Designing a minibinder against a DUF905 domain-containing protein

The target is a DUF905 domain-containing protein from Enterobacteriaceae, and the sequence shown may be just one domain of it.

Target sequence: MTAQKEKGKSLLPAGPFTRQQAEYVTAAYRNIFIEDDQGSHFRLALRDADGRILWRAWNFEPEAGTGLNAYIRDYGIQQGPLSLPRS

The starting binder is a 66-residue miniprotein: SGMSFPEVYLAGRRIARRVLGGRADREALEELMDALAEAIGPDPNLTEEEVERLVRELAEILRRAR

The site on the target spans strand residues R43, W55, R56 and W58 and loop residues Q38, H41, F60, E61, P62 and E63. Every structure and outcome described here is computed, not measured. Each step makes one or more swaps in the working design, the best binder so far, and is judged against it.

1. The binder's P42 sits in a loop and rests against the target's Q38. What does P42L do? The variant ranks worse. The leucine finds no lasting partner, although the binder's E30 now touches the target's W55. Proline restricts the backbone, so it may hold this loop in a shape that meets Q38. The starting binder remains the working design.

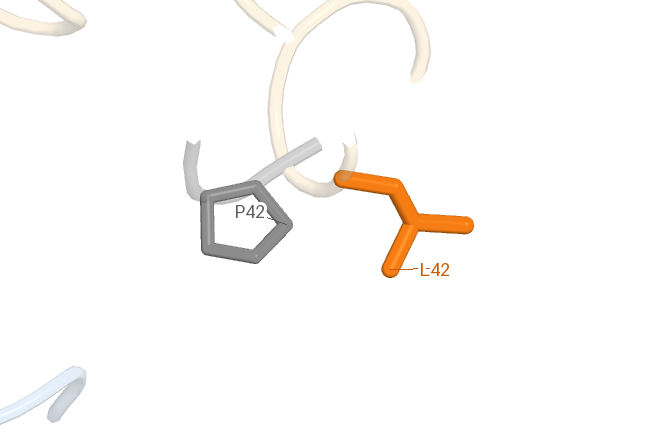
P42L is shown with the old binder laid onto the new pose, the old side chain gray and the new one orange; target residues, blue in the close-ups, are too distant to be drawn here. In every panel, a dashed line is a polar contact in that particular model; some don't hold up in repeat predictions, and the text doesn't count them.

2. The binder's P6, in helix 1, lies against the target's F60, and its R26, in helix 2, lies against the target's W55. How does P6Y/R26D fare? It is predicted to bind far more weakly, and the binder can no longer be placed reliably. Tyrosine may be too bulky beside F60, or aspartate may be a poor neighbor for W55, but the paired swaps leave the cause open.

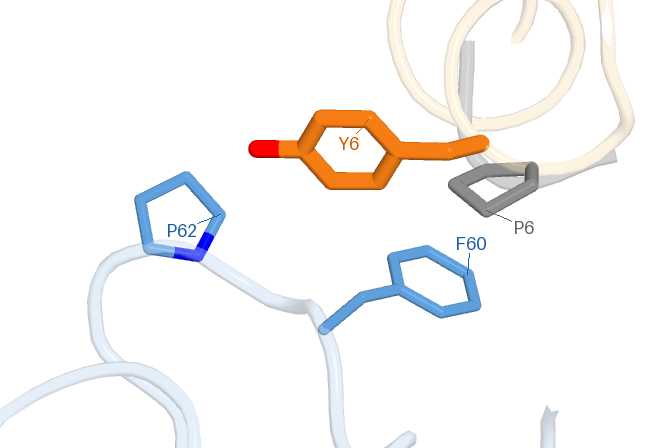
P6Y is shown with the target's F60 and P62.

3. The binder's F5, in helix 1, nestles among the target's H41, W58 and F60. What follows from adding a hydroxyl with F5Y? The swap is predicted to destabilize the complex greatly. Tyrosine still meets H41 and W58 but loses F60, and the salt bridge from the binder's D34 to the target's R43 also disappears. The hydroxyl probably fits poorly among these rings and shifts the binder.

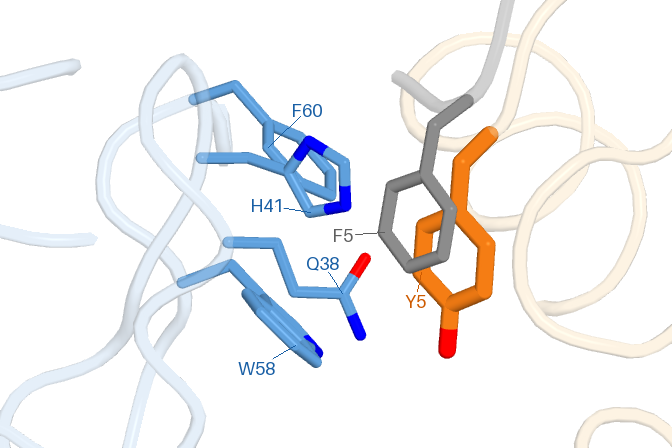
F5Y is shown with the target's Q38, H41, W58 and F60.

4. R26N replaces the long, charged binder side chain that lies on the target's W55 with a short, neutral one. Where does it rank? It comes out about level with the working design and is not carried forward. Asparagine makes no persistent contact with the target, which suggests that the arginine's contact with W55 contributes little.

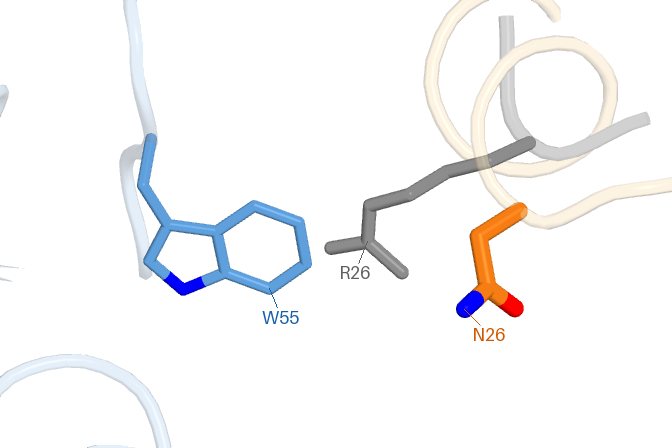
R26N is shown with the target's W55.

5. The binder's Y9, one helical turn beyond F5, leans on the target's W58 and F60. What is the effect of Y9R? Predicted binding is much weaker, and no dependable binding arrangement emerges. Arginine can stack on aromatic rings, but its flexible, charged side chain is probably a poor substitute for a broad ring at this spot.

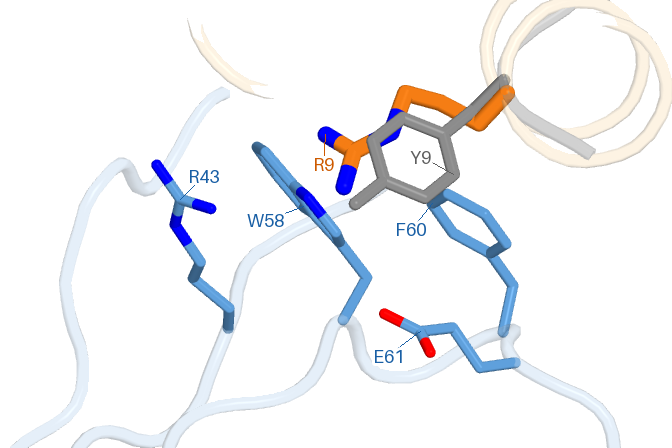
Y9R is shown on the earlier design's pose, with the target's R43, W58, F60 and E61.

6. F5H puts a smaller, more polar ring where the binder's phenylalanine meets the target's H41, W58 and F60. How does the complex respond? It is predicted to be strongly destabilized, with the binder's position left uncertain. Together with F5Y, this suggests that aromatic character is not enough, and that the ring's size and nonpolar surface matter too.

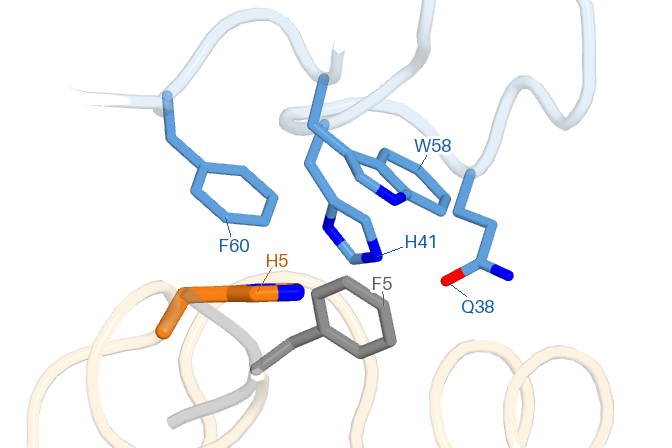
F5H is shown with the target's Q38, H41, W58 and F60.

7. F5D brings a short, acidic side chain to the same binder position, in place of the ring touching the target's H41, W58 and F60. What happens? The design ranks far worse and has no trustworthy docked structure. Aspartate covers little surface, and shielding its charge from water among aromatic rings would likely be costly.

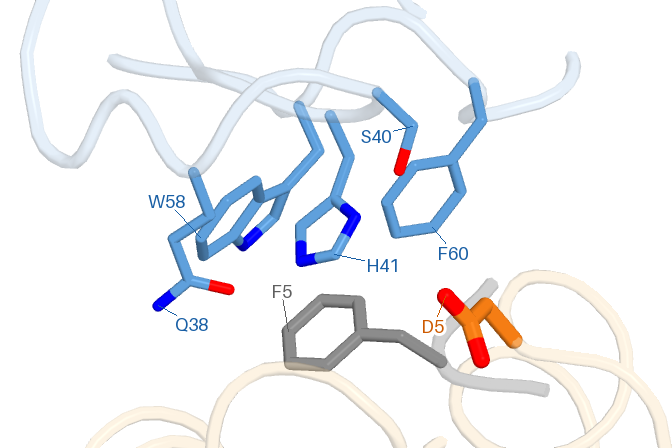
F5D is shown on the earlier design's pose, with the target's Q38, S40, H41, W58 and F60.

8. The binder's D34, in helix 2, forms salt bridges with the target's R43 and R56. What does D34W bring? The variant is predicted to bind far more weakly, and where it sits on the target is unclear. Tryptophan can lie against arginine, but the swap removes the negative charge and adds considerable bulk, either of which could disrupt this basic patch.

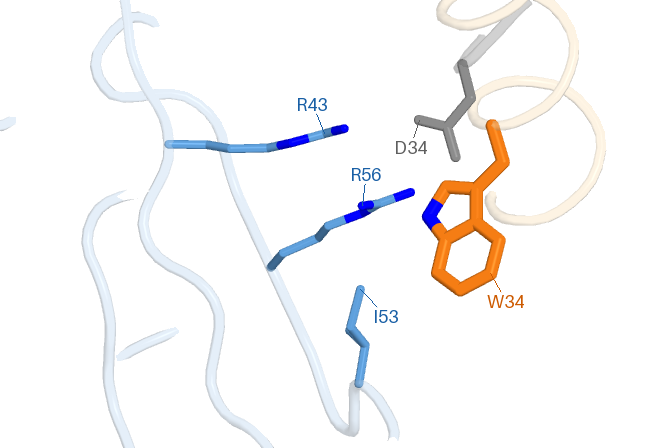
D34W is shown with the target's R43, I53 and R56.

9. F5P exchanges the binder ring that contacts the target's H41, W58 and F60 for a compact, nonpolar one. How does it compare? It ranks far below the working design, without a reliable placement. Proline presumably cannot reach as far as phenylalanine, and a second proline next to the binder's P6 may also distort the start of helix 1.

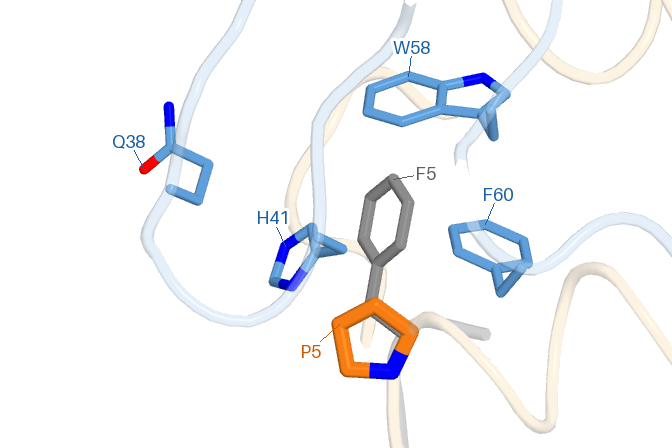
F5P is shown with the target's Q38, H41, W58 and F60.

10. The binder's F5 meets the target's H41, W58 and F60, while its P6 also touches F60. What comes of making both aliphatic residues of a different shape, with F5I/P6A? The pair is predicted to destabilize the complex severely, leaving no clear binding mode. Branched isoleucine lacks phenylalanine's flat face, a plausible cause given the earlier swaps there, but the loss of proline may contribute as well.

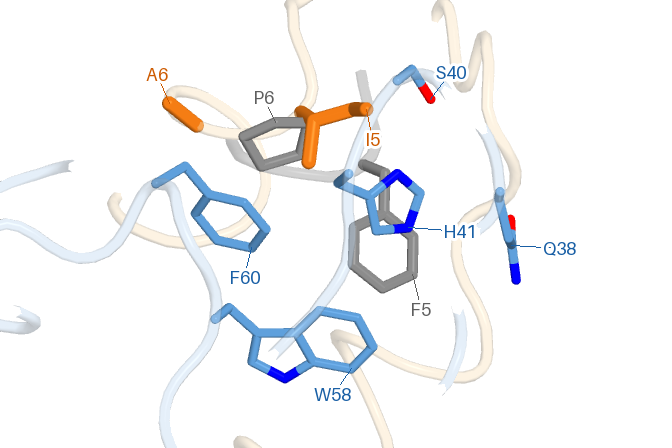
F5I/P6A is shown with the target's Q38, S40, H41, W58 and F60.

11. F5Q offers a flexible, uncharged amide in place of the binder's ring beside the target's H41, W58 and F60. What is the result? Binding is predicted to be far weaker, and the binder's placement is again unreliable. Every replacement so far fits the inference that this niche needs both the shape and the nonpolar character of phenylalanine.

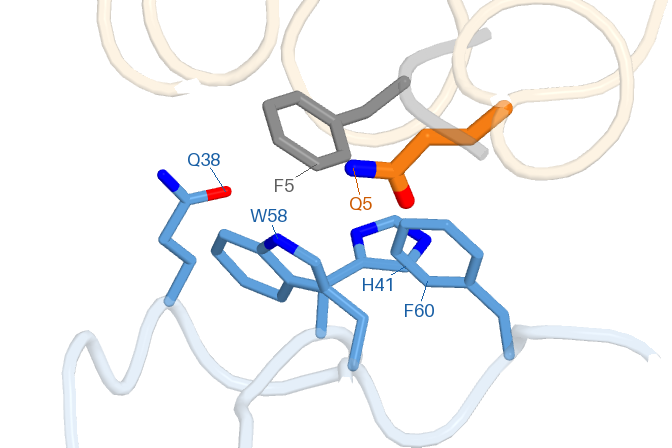
F5Q is shown with the target's Q38, H41, W58 and F60.

12. The binder's Y9 rests on the target's W58 and F60, and its P42 on the target's Q38. How does Y9D/P42S perform? It ranks much worse, and the model cannot place it with confidence. Aspartate removes a ring and brings negative charge near the target's E61, while serine may loosen the loop. Other swaps at both positions have already cost ground, so either could be responsible.

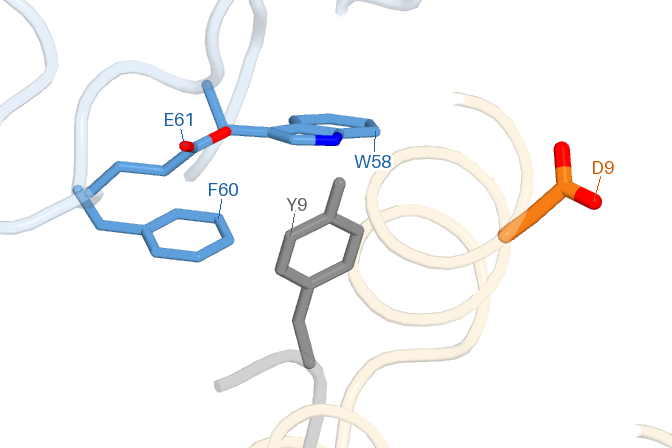
Y9D is shown on the earlier design's pose, with the target's W58, F60 and E61.

13. D34Y substitutes a ring with a hydroxyl for the binder's acid, which pairs with the target's R43 and R56. Which way does the prediction move? The variant is predicted to bind more weakly, though the drop is smaller than with tryptophan. Tyrosine only grazes R43, and the salt bridges are gone. Both aromatic swaps suggest that these arginines are better served by an opposite charge.

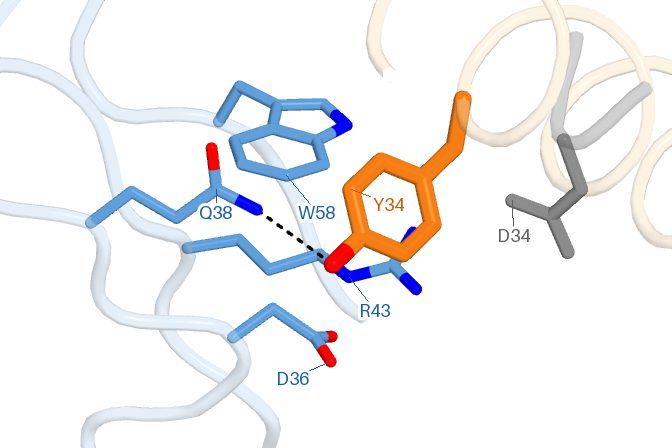
D34Y is shown with the old binder laid onto the new pose, alongside the target's D36, Q38, R43 and W58.

14. The binder's A37, in helix 2, only just reaches the target's W58. What does A37V do? The swap is predicted to stabilize the complex. Valine sits firmly against W58, and its extra methyl groups probably fill space that alanine leaves open. Helix 2 now joins the binder's F5 and Y9 in covering this tryptophan, and the A37V variant becomes the working design.

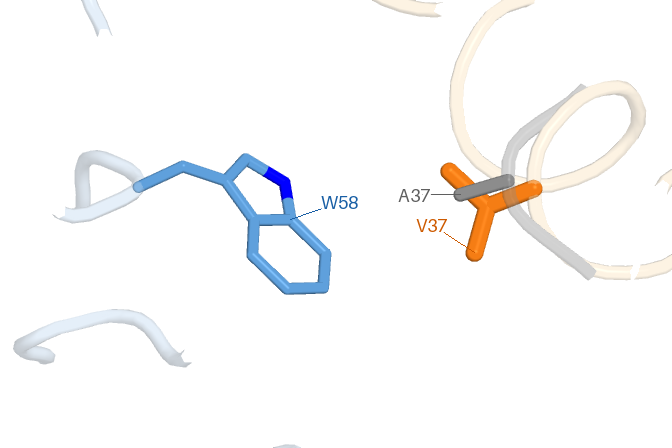
A37V is shown with the target's W58.

15. In the new working design, the binder's E30, in helix 2, brushes the target's R56, and its D34 forms a salt bridge with R56 alone. How does E30Q/D34E fare? It is predicted to bind more tightly. Q30 has no lasting target contact, while E34 pairs with both R43 and R56. The binder's R13, in helix 1, also gains salt bridges with the target's E61 and E63. Glutamate's extra reach may let the binder settle into a position that serves both charged patches, though neither swap is tested alone. Both join A37V in the working design.

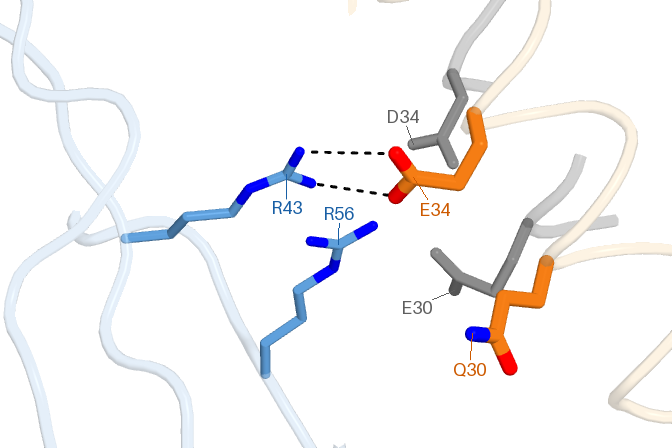
E30Q/D34E is shown with the target's R43 and R56.

16. The binder's L10, in helix 1, lies against the target's F60 and P62. What changes with its isomer, in L10I? The design ranks worse. Isoleucine keeps both neighbors, but the binder's R13 loses its salt bridge with the target's E63. Branching closer to the backbone may nudge the helix enough to disturb that pairing.

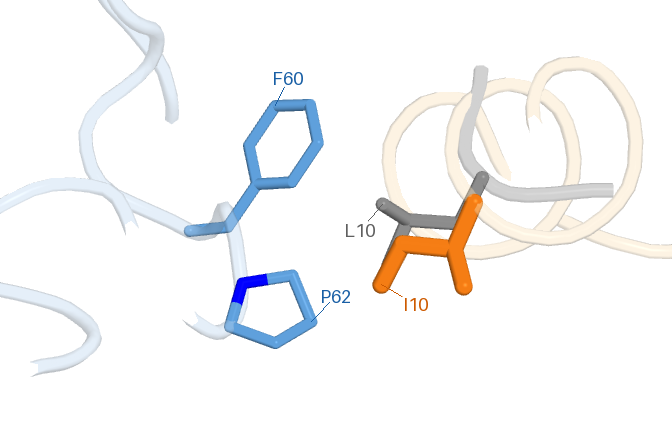
L10I is shown with the target's F60 and P62.

17. The binder's L10 contacts the target's F60 and P62, and its E34 pairs with the target's R43 and R56. What is the outcome of L10A/E34Q? Predicted binding is far weaker. Alanine makes no steady contact, glutamine retains only a hydrogen bond to R56, and the binder's R13 loses both E61 and E63 on the target. Nonpolar contact and charge pairing are lost together, so their shares of the decline cannot be separated.

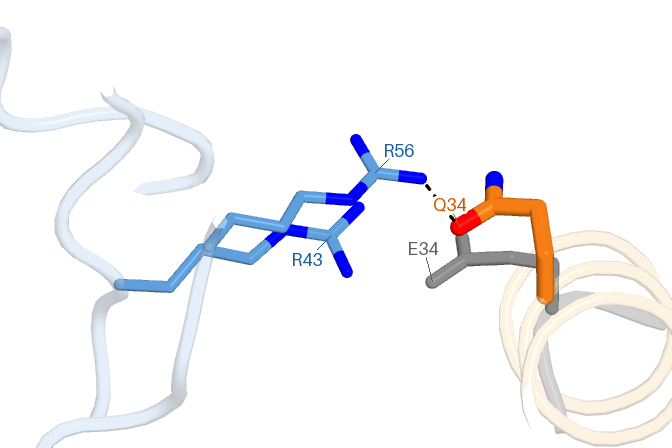
E34Q is shown with the target's R43 and R56.

18. With the binder's L10 against the target's F60 and P62, and its R26 against the target's W55, what does L10F/R26M produce? The pair is predicted to destabilize the complex substantially. Phenylalanine still touches F60 and P62, methionine has no stable partner, and the binder's R13 again loses the target's E63. Since R26N made little difference in an earlier design, the larger ring at position 10 is the likelier cause, though this step does not isolate it.

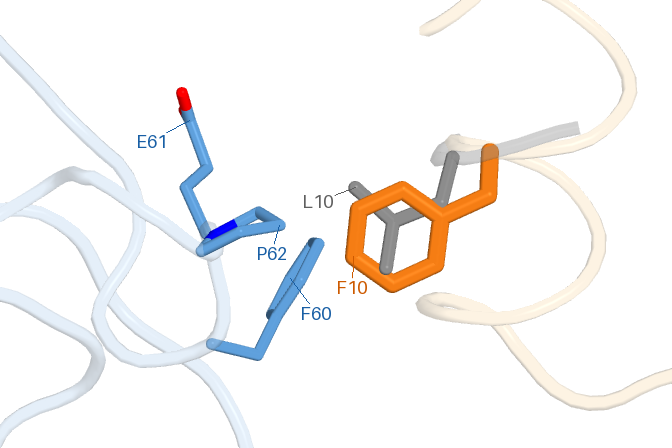
L10F is shown with the target's F60, E61 and P62.

The best design overall is the one from step 15, carrying E30Q/D34E/A37V. It ranks far better than the starting binder, and its interface is predicted with confidence.

Final sequence: SGMSFPEVYLAGRRIARRVLGGRADREALQELMEALVEAIGPDPNLTEEEVERLVRELAEILRRAR

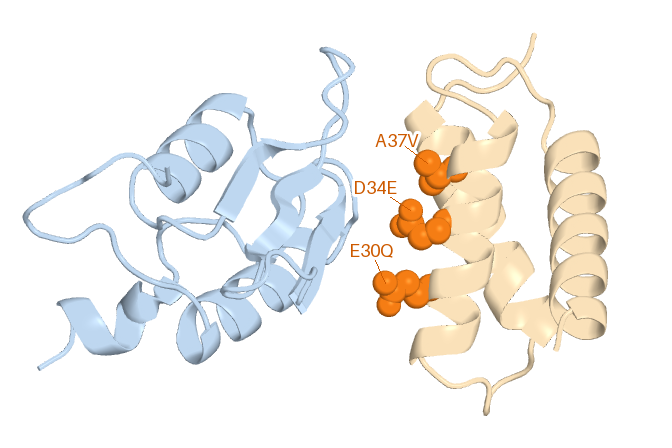
The whole final complex is shown with the target pale blue, the binder pale orange and the side chains that differ from the start as orange spheres.

The predictions favor a binder that covers the target's W58 and F60 with closely fitting, largely nonpolar side chains. That means phenylalanine at binder position 5, which also meets the target's H41, tyrosine at 9, leucine at 10 against the target's F60 and P62, and valine at 37 against W58. The binder's P6 touches F60 too, though it is never changed alone. Proline is favored at binder position 42, where the final loop meets the target's Q38 and makes a backbone hydrogen bond to its H41.

Around this core, the predictions favor complementary charges: an acid at binder position 34, glutamate in the best design, for the target's R43 and R56, and arginine at 13 for its E61 and E63. The binder's R26 contact with W55 appears dispensable, and Q30 holds no steady contact. The changes to avoid are polar or reshaped side chains at position 5, charged ones at 9, departures from leucine's size and shape at 10, and loss of the negative charge at 34.